The target was a bacterial acyl carrier protein.

Target sequence: MSVNLETVARQKLAAVLTSPVEIGLLDADANMRDAYGLTSLNKILFITSLCQEAGINLTGLTEGDLAHMNTLGDVIRILAPLVDAPAVNHLQGA

Starting nanobody, numbered sequentially along the chain: EVQLVESGGGVVQPGGSLRLSCAASGFTSGPLAMYWYRQAAGIERELIASIGRGGGTSYVDSVKGRFTISRDNSENTMYLQMNSLRAEDTGLYYCAAIGLGPSRRLAQYWGQGTLVTVSS

Predicted starting complex, target first:
């Protein structure tokens, strides 16, 4: 399943924001809390729904990964390696 | 192992009240977020209330002003106070949570559900 991670990420972020925003206008370098009022609760909903749509196994993420997701660009950077990473039995990676 | 156990469901008359509980165990540092979902017969499960570790809450419009979600982080327990119950509130109520399991990996977990019946 080929998916455009940025497009899906923009859609899922917009879906959890309290004020309407056009997905093309979301600034990938802006701190999502500061620029868009993303709460800690809605960040969890955003990441969960994004991973579900993109076919990313949530168990590939740690609390540290969540802590480093402060911009939309961060989210894409952290998740991109996980989109096409098949599970490797026993040893390598998430 | 991670477990979520709901309780507090039952039969109540319209206008009545119930308080649901969801006890969470097995999370490495407690759930990051907890949720109540509701499922009426023949309908997809719907999210109705959410609460974060920091206490932020969110509700769907149909329950605002009638339902209150709260959380006791020291007990890893979430509550749903349901007031002014209506027949339309009848359904199976599920607790869900997002957090780090024993392996320190993020996952979503579900309880078995507790039944709420609002009828005269």
């Amino acid at each position: 399943m080929s998916v455009n991670l940025e497009t899906v990420a923009r859609q899922k972020l917009a879906a959890v924001l309290t004020s309407p925003v056009e997905i093309g206008l979301l600034d990938a370098d802006a701190n999502m809390r500061d620029a868009y009022g993303l709460t800690s609760l809605n960040k969890i909903l955003f990441i969960t729904s994004l991973c579900q749509e993109a076919g990313i196994n949530l168990t590939g993420l740690t609390e540290g990964d969540l802590a480093h997701m402060n911009t939309l660009g961060d989210v894409i950077r952290i998740l991109a390696p996980l989109v096409d990473a098949p599970a490797v039995n026993h040893l390598q990676g998430a | 192992e991670v477990q979520l156990v709901e309780s507090g469901g039952g039969v109540v008359q319209p206008g009545g009240s119930l308080r649901l509980s969801c006890a969470a165990s097995g999370f490495t540092s407690g759930p990051l977020a907890m949720y109540w979902y509701r499922q009426a017969a023949g309908i997809e499960r719907e999210l109705i209330a959410s609460i974060g570790r920091g206490g932020g809450t969110s509700y769907v419009d149909s329950v605002k002003g009638r339902f209150t979600i709260s959380r006791d982080n020291s007990e890893n327990t979430m509550y749903l106070q349901m007031n002014s119950l209506r027949a339309e509130d009848t359904g199976l109520y599920y607790c869900a949570a997002i957090g780090l399991g024993p392996s320190r990996r993020l996952a979503q977990y579900w309880g078995q559900g507790t039944l709420v019946t609002v009828s005269s």

All structures and outcomes here were computed, so better and worse refer to predictions, not measured affinities.

The first variant, Ser58Asp in CDR2, was predicted to bind better than the starting design. The serine had only grazed target Leu41, and the aspartate grazed both Leu41 and Asn42. Elsewhere, binder Leu47 came to rest against target Leu45, while binder Arg53 lost its salt bridge to target Glu63. These contacts gave no clear explanation for the gain. The variant became the template, the design on which further substitutions were made.

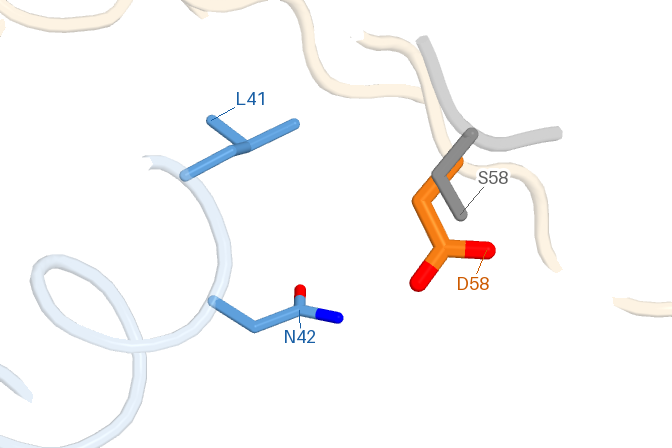
Ser58Asp beside target Leu41 and Asn42, with the old side chain gray, the new one orange and target residues blue. In every panel, a dashed line is a polar contact in that particular model; the description keeps to bonds found in a majority of the models.

Ser50Ile/Ile98Ser/Arg104His/Arg105Trp ranked far lower and could not be placed reliably on the target. In the template, binder Ser50 lay against target Leu41, Ile98 against target Ile44 and Thr48, and Arg105 against target Thr59 and Thr62, with a hydrogen bond to the Gly60 backbone. Putting serine at 98 removed hydrophobic surface, and the changes at 50 and 105 added bulk, but no single substitution could be blamed.

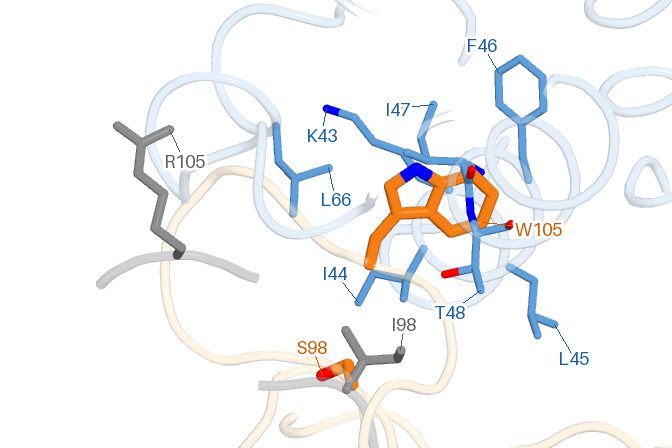
Arg105Trp and Ile98Ser laid onto the template's pose, near target Ile44, Leu45, Thr48 and Leu66.

Ser50Val alone was also predicted to bind far worse. The small CDR2 serine had fitted against Leu41, on a target helix, whereas valine gave no dependable binding pose. A hydrophobic side chain might seem a natural partner for leucine, but there may have been too little room for a branched one.

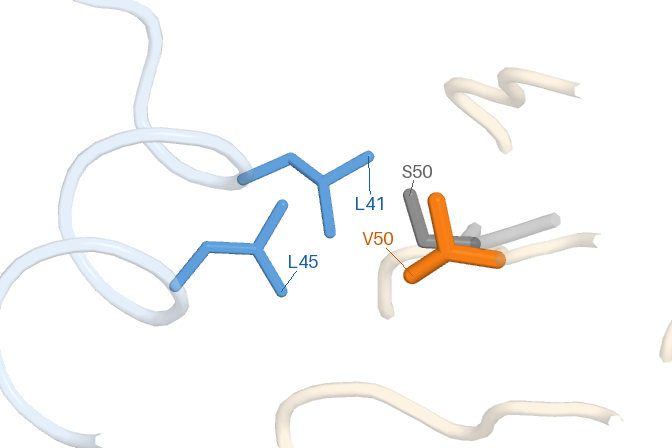
Ser50Val with target Leu41 and Leu45.

In CDR1, Leu32Val ranked far below the template. The leucine had made only glancing contact with target Ile44, Glu63 and Leu66, yet without it the complex became uncertain. Such light contacts hardly explained the drop. Valine is shorter and branches closer to the backbone, so it may have altered the loop's shape.

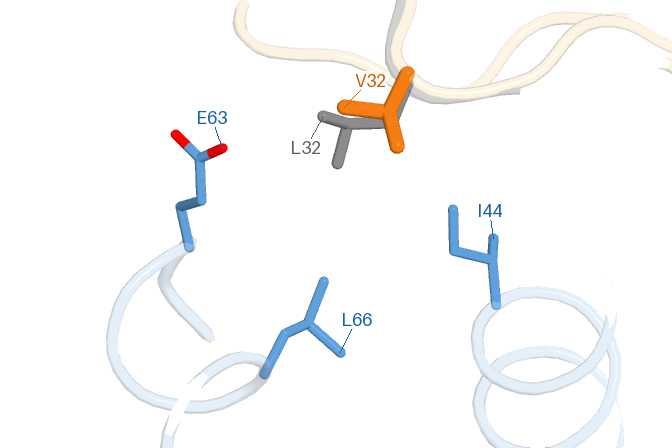
Leu32Val laid onto the template's pose, with target Ile44, Glu63 and Leu66.

Arg105Met, in CDR3, was predicted to bind worse. Methionine still lay against target Thr59 but gave up the arginine's contact with Thr62 and its hydrogen bond to the Gly60 backbone. The nanobody shifted, and its Tyr35, Ser50 and Asp58 gained hydrogen bonds to the target's Leu41 backbone, Asn42 and Thr39, respectively. In exchange, binder Ala33 left target Ile44, and binder Leu106 lost its backbone hydrogen bond with target Leu61.

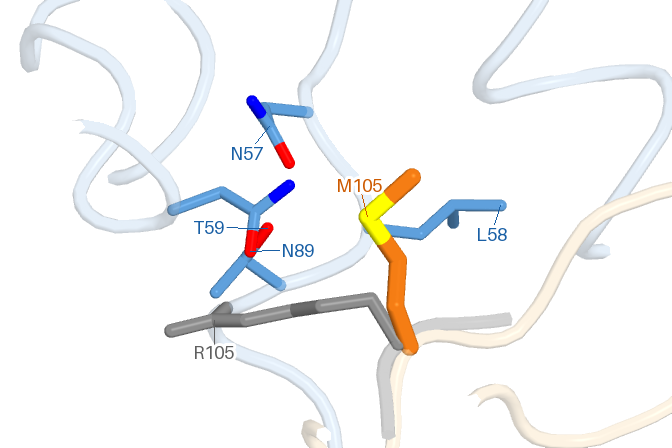
Arg105Met near target Asn57, Leu58 and Thr59, with the old binder laid onto the new pose.

At the same position, Arg105Val ranked higher and became the template. Valine rested against target Asn57, replacing the arginine's contacts, and the pose moved again. Binder Leu32 now met target Ile44, while Tyr35 and Ser50 hydrogen-bonded to the target's Leu41 backbone and Asn42. The binder lost the Ala33 contact and the Leu106 bond, as with methionine, along with the contact between its Leu100 and target Glu63. Since the two variants shared so much, the difference may have lain in how the short valine fitted at Asn57, or in the added Leu32 packing.

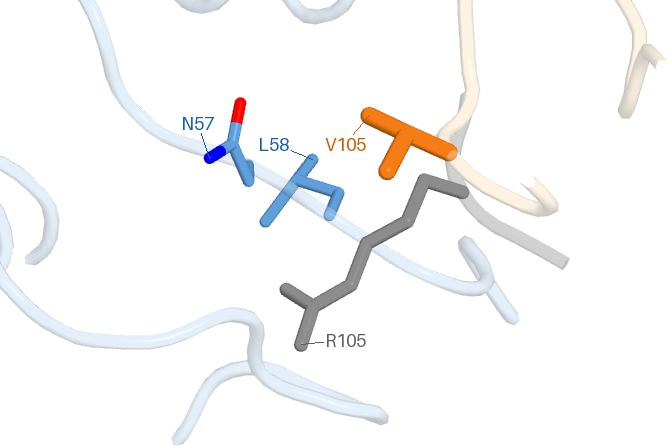
Arg105Val near target Asn57 and Leu58, with the old binder laid onto the new pose.

On this template, carrying Asp58 and Val105, Pro31Ile/Gly52Phe/Asp58Thr/Leu100Phe was predicted to bind far worse. No credible pose emerged. Binder Asp58 had been hydrogen-bonding to target Thr39, Leu100 had rested on target Thr59, and Gly52 had brushed target Leu41, while Pro31 had no steady contact. Two new aromatic rings could have crowded the interface, though with all three loops changed the cause stayed open.

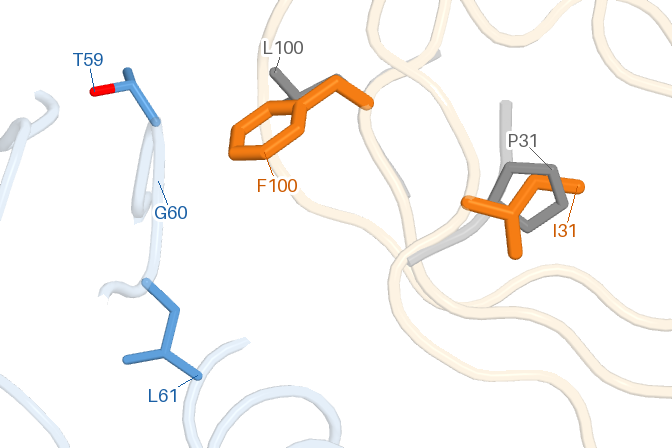
Leu100Phe and Pro31Ile laid onto the template's pose, with target Thr59, Gly60 and Leu61.

The conservative substitution Ile98Leu ranked far lower. This CDR3 isoleucine had sat against Ile44, Leu45 and Thr48 on one face of a target helix, and with leucine the nanobody had no well-defined position. The two side chains have the same size and similar hydrophobicity, so shape probably mattered, in particular isoleucine's branch at the beta carbon, next to the backbone.

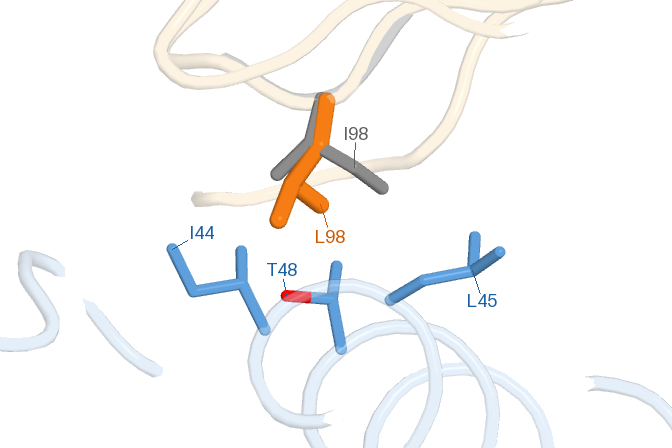
Ile98Leu laid onto the template's pose, with target Ile44, Leu45 and Thr48.

With Leu32Met, predicted binding was far worse. Methionine kept the leucine's contact with target Ile44, and binder Asp61 gained a backbone hydrogen bond with target Thr18. The losses came in CDR3: Leu100 left target Thr59, Val105 left target Asn57, and Leu106 lost a backbone hydrogen bond with target Leu58. Together with the valine result, this suggested that Leu32 helped hold the binding loops in position.

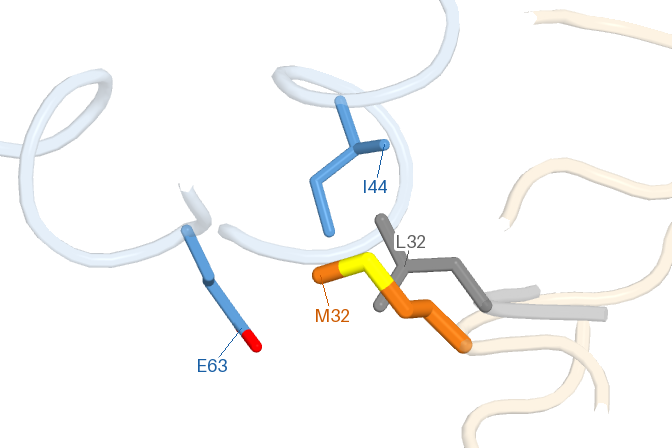
Leu32Met with target Ile44 and Glu63.

Asp58Tyr ranked lower than the template. Tyrosine still leaned on target Thr39 but did not reproduce the aspartate's hydrogen bond to it, and the bond between binder Ser50 and target Asn42 disappeared too. In this pose, a compact hydrogen-bond acceptor seemed to suit the polar edge of the site better than a large ring.

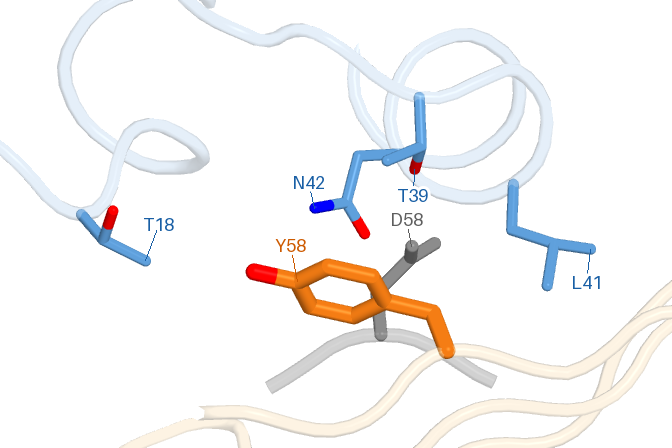
Asp58Tyr with target Thr18, Thr39, Leu41 and Asn42.

Leu32Asn/Tyr35Asp/Gly56Met/Asp58Leu was predicted to bind far worse and yielded no trustworthy complex. It put polar groups where binder Leu32 and Tyr35 had covered the hydrophobic target residues Ile44 and Leu45. It also added bulk near target Leu41 and removed the side chain that bonded to target Thr39. Any of these changes could have contributed.

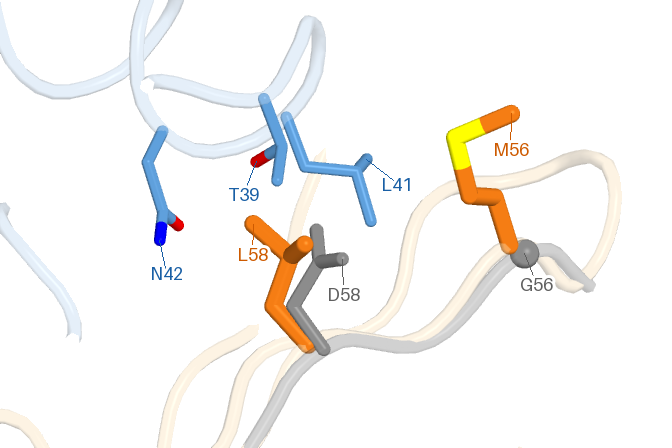
Asp58Leu and Gly56Met laid onto the template's pose, with target Thr39, Leu41 and Asn42.

Ala107Val, in CDR3, ranked far lower. The alanine had been tucked against target Gln52, and the valine variant found no convincing place on the target. Two extra methyl groups may have been hard to accommodate in the pose this template adopted.

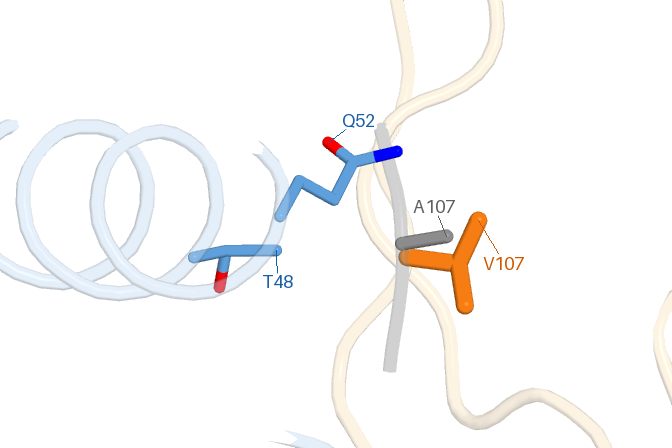
Ala107Val laid onto the template's pose, with target Thr48 and Gln52.

For Ile51Asp, in CDR2, the prediction was worse binding. Isoleucine had only skimmed target Leu41, and aspartate only skimmed Ser40, but the pose shifted. Binder Tyr35 and Leu47 settled on target Leu41, and Ala33 on target Ile44. Meanwhile, Tyr35 lost its contact with target Leu45 and its bond to the Leu41 backbone, and binder Ser50 lost its bond to target Asn42. This isoleucine usually points into a nanobody's core, so a charge there may have disturbed the loop from within.

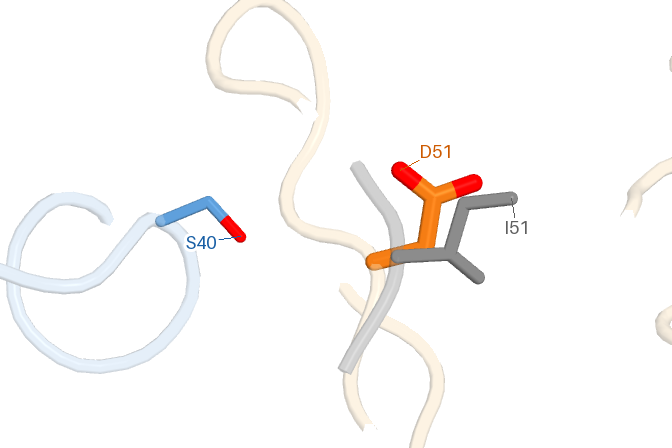
Ile51Asp near target Ser40, with the old binder laid onto the new pose.

Gly52Phe/Asp58Thr/Leu100Phe/Val105Arg ranked far below the template, with a pose too uncertain to interpret. The replaced residues had faced target Leu41, Thr39, Thr59 and Asn57, respectively. The first three substitutions had already appeared together in a low-ranking variant, and keeping binder Pro31 while restoring Arg105 did not rescue them.

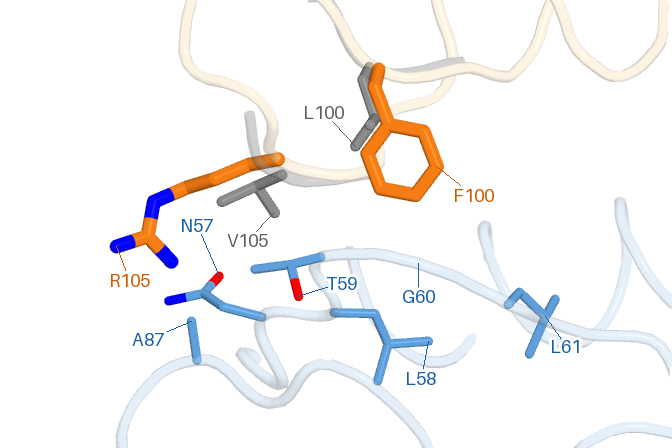
Leu100Phe and Val105Arg laid onto the template's pose, near target Asn57 through Leu61.

Tyr35Trp/Gly56Tyr/Asp58Thr/Tyr59Thr was likewise predicted to bind far worse, with no reliable pose. Binder Tyr35 had both covered target Leu45 and bonded to the Leu41 backbone, and tryptophan is larger and lacks the hydroxyl. That was one plausible cause, but a ring also replaced binder Gly56 near target Leu41, and the four effects could not be separated.

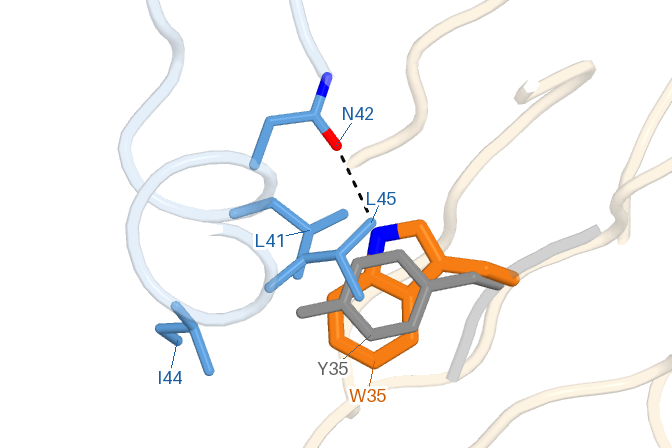
Tyr35Trp with target Leu41, Asn42, Ile44 and Leu45.

Leu32Val/Ser50Met/Asp58Met/Leu100Gln ranked far lower, and the nanobody took up a different pose. Its Val32 touched target Ile44 and Glu63, both methionines lay against target Leu45, and Met50 also met target Leu41. Binder Gln100 bonded to the backbone of target Glu63, whereas the leucine had rested on Thr59. These contacts apparently did not make up for the old arrangement, with its hydrogen bonds to target Asn42 and Thr39. Leu32Val had also ranked far lower by itself on an earlier template.

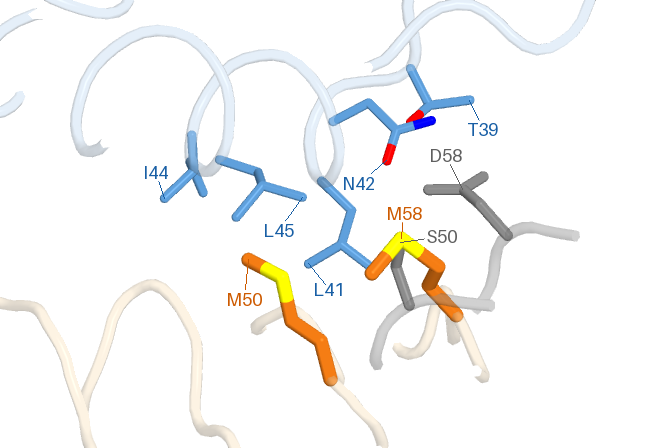
Ser50Met and Asp58Met with target Thr39, Leu41, Asn42, Ile44 and Leu45.

The single substitution Gly52Tyr was predicted to bind far worse. Glycine had lain just within reach of target Leu41, and tyrosine left the complex unresolved. Both variants with phenylalanine here had fared similarly, suggesting that the position either lacked room for a ring or needed glycine's backbone flexibility.

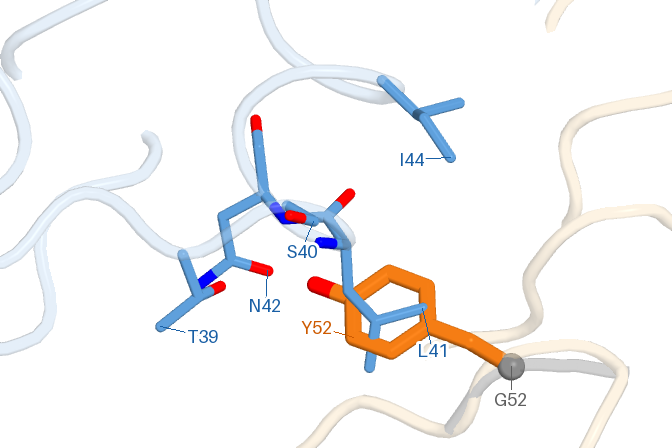
Gly52Tyr laid onto the template's pose, near target Thr39 through Asn42 and Ile44.

Gly56Glu/Asp58Thr/Ile98Val/Val105Arg ranked higher and became the template. Glu56 lay against target Leu41, which glycine had only brushed, while Thr58 gave up the bond to target Thr39. Val98 lost target Leu45 but kept Ile44 and Thr48, and unlike leucine it preserved the beta branch. Arg105 recovered its contacts with target Thr59 and Thr62 and its bond to the Gly60 backbone.

As the pose shifted, binder Ala33 returned to target Ile44, Leu100 moved from target Thr59 to Glu63, and Leu106 gained a backbone hydrogen bond with target Thr59. The hydrogen bonds from binder Tyr35 and Ser50 were lost. No one substitution could take the credit, and the replacement of both earlier gains, Asp58 and Val105, suggested that their value depended on the surrounding sequence.

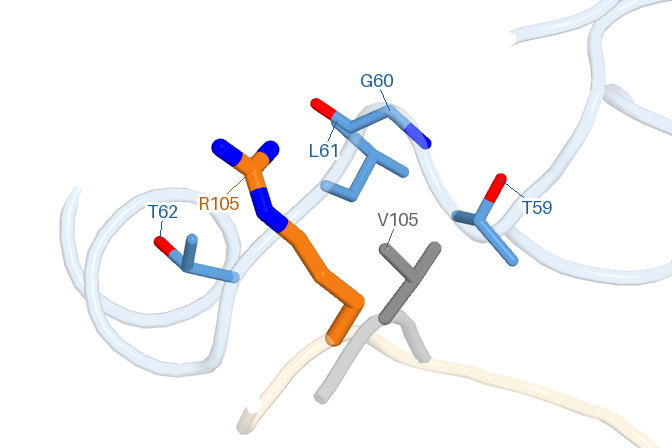
Val105Arg near target Thr59 through Thr62, with the old binder laid onto the new pose.

On that template, Ala107Ile was predicted to bind better and was kept. Alanine had lightly touched target Leu58, and isoleucine lightly touched both Leu58 and Thr59, too small a difference to explain the gain clearly. Valine had ranked far lower here, but on a template where this position sat against target Gln52. The intervening shift may have opened room for a larger side chain.

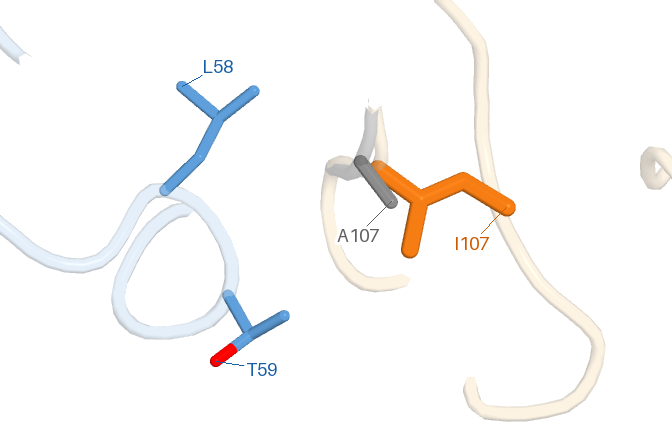
Ala107Ile with target Leu58 and Thr59.

This variant was the best overall. It differed from the start by Gly56Glu/Ser58Thr/Ile98Val/Ala107Ile and ranked far higher, with a confidently predicted interface. In that complex, binder Glu56 hydrogen-bonded to target Thr39, Arg104 formed a salt bridge with target Glu63, and Arg105 bonded to the backbone of target Thr59.

Final sequence: EVQLVESGGGVVQPGGSLRLSCAASGFTSGPLAMYWYRQAAGIERELIASIGRGGETTYVDSVKGRFTISRDNSENTMYLQMNSLRAEDTGLYYCAAVGLGPSRRLIQYWGQGTLVTVSS

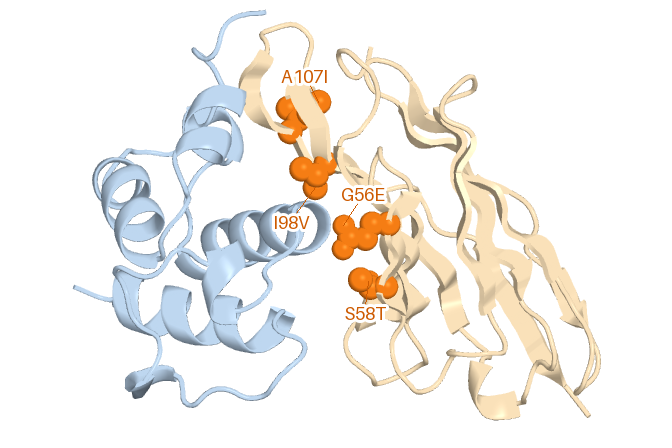
The whole final complex, with the target pale blue, the binder pale orange and side chains that differ from the start as orange spheres.

Taken together, the predictions favored a binder that covered two neighboring parts of the target. The helical face formed by target Leu41, Ile44, Leu45 and Thr48 called for closely fitted side chains: binder Leu32 and Ala33 on Ile44, Tyr35 on Leu45, a small Ser50 on Leu41, and a beta-branched valine or isoleucine at 98 on Ile44 and Thr48. At its edge, target Thr39 took a hydrogen bond with an acidic CDR2 residue, Asp58 in one template and Glu56 in the final design.

Along target Leu58 through Leu66, the favored design relied on CDR3. Its Leu106 nestled among target Leu58, Leu61 and Leu66 and paired with the Leu61 backbone, while its Leu100 and positively charged Arg104 met target Glu63. Position 105 worked as an arginine bonding to the target backbone or, in a shifted pose, as a compact valine.

The predictions disfavored replacing binder Leu32, enlarging Ser50, putting rings at 52 or 58, and introducing aspartate at 51, leucine at 98 or methionine at 105. Extra bulk at 107 was favored only in the last template, so the preferred side chain had to be judged together with the pose around it.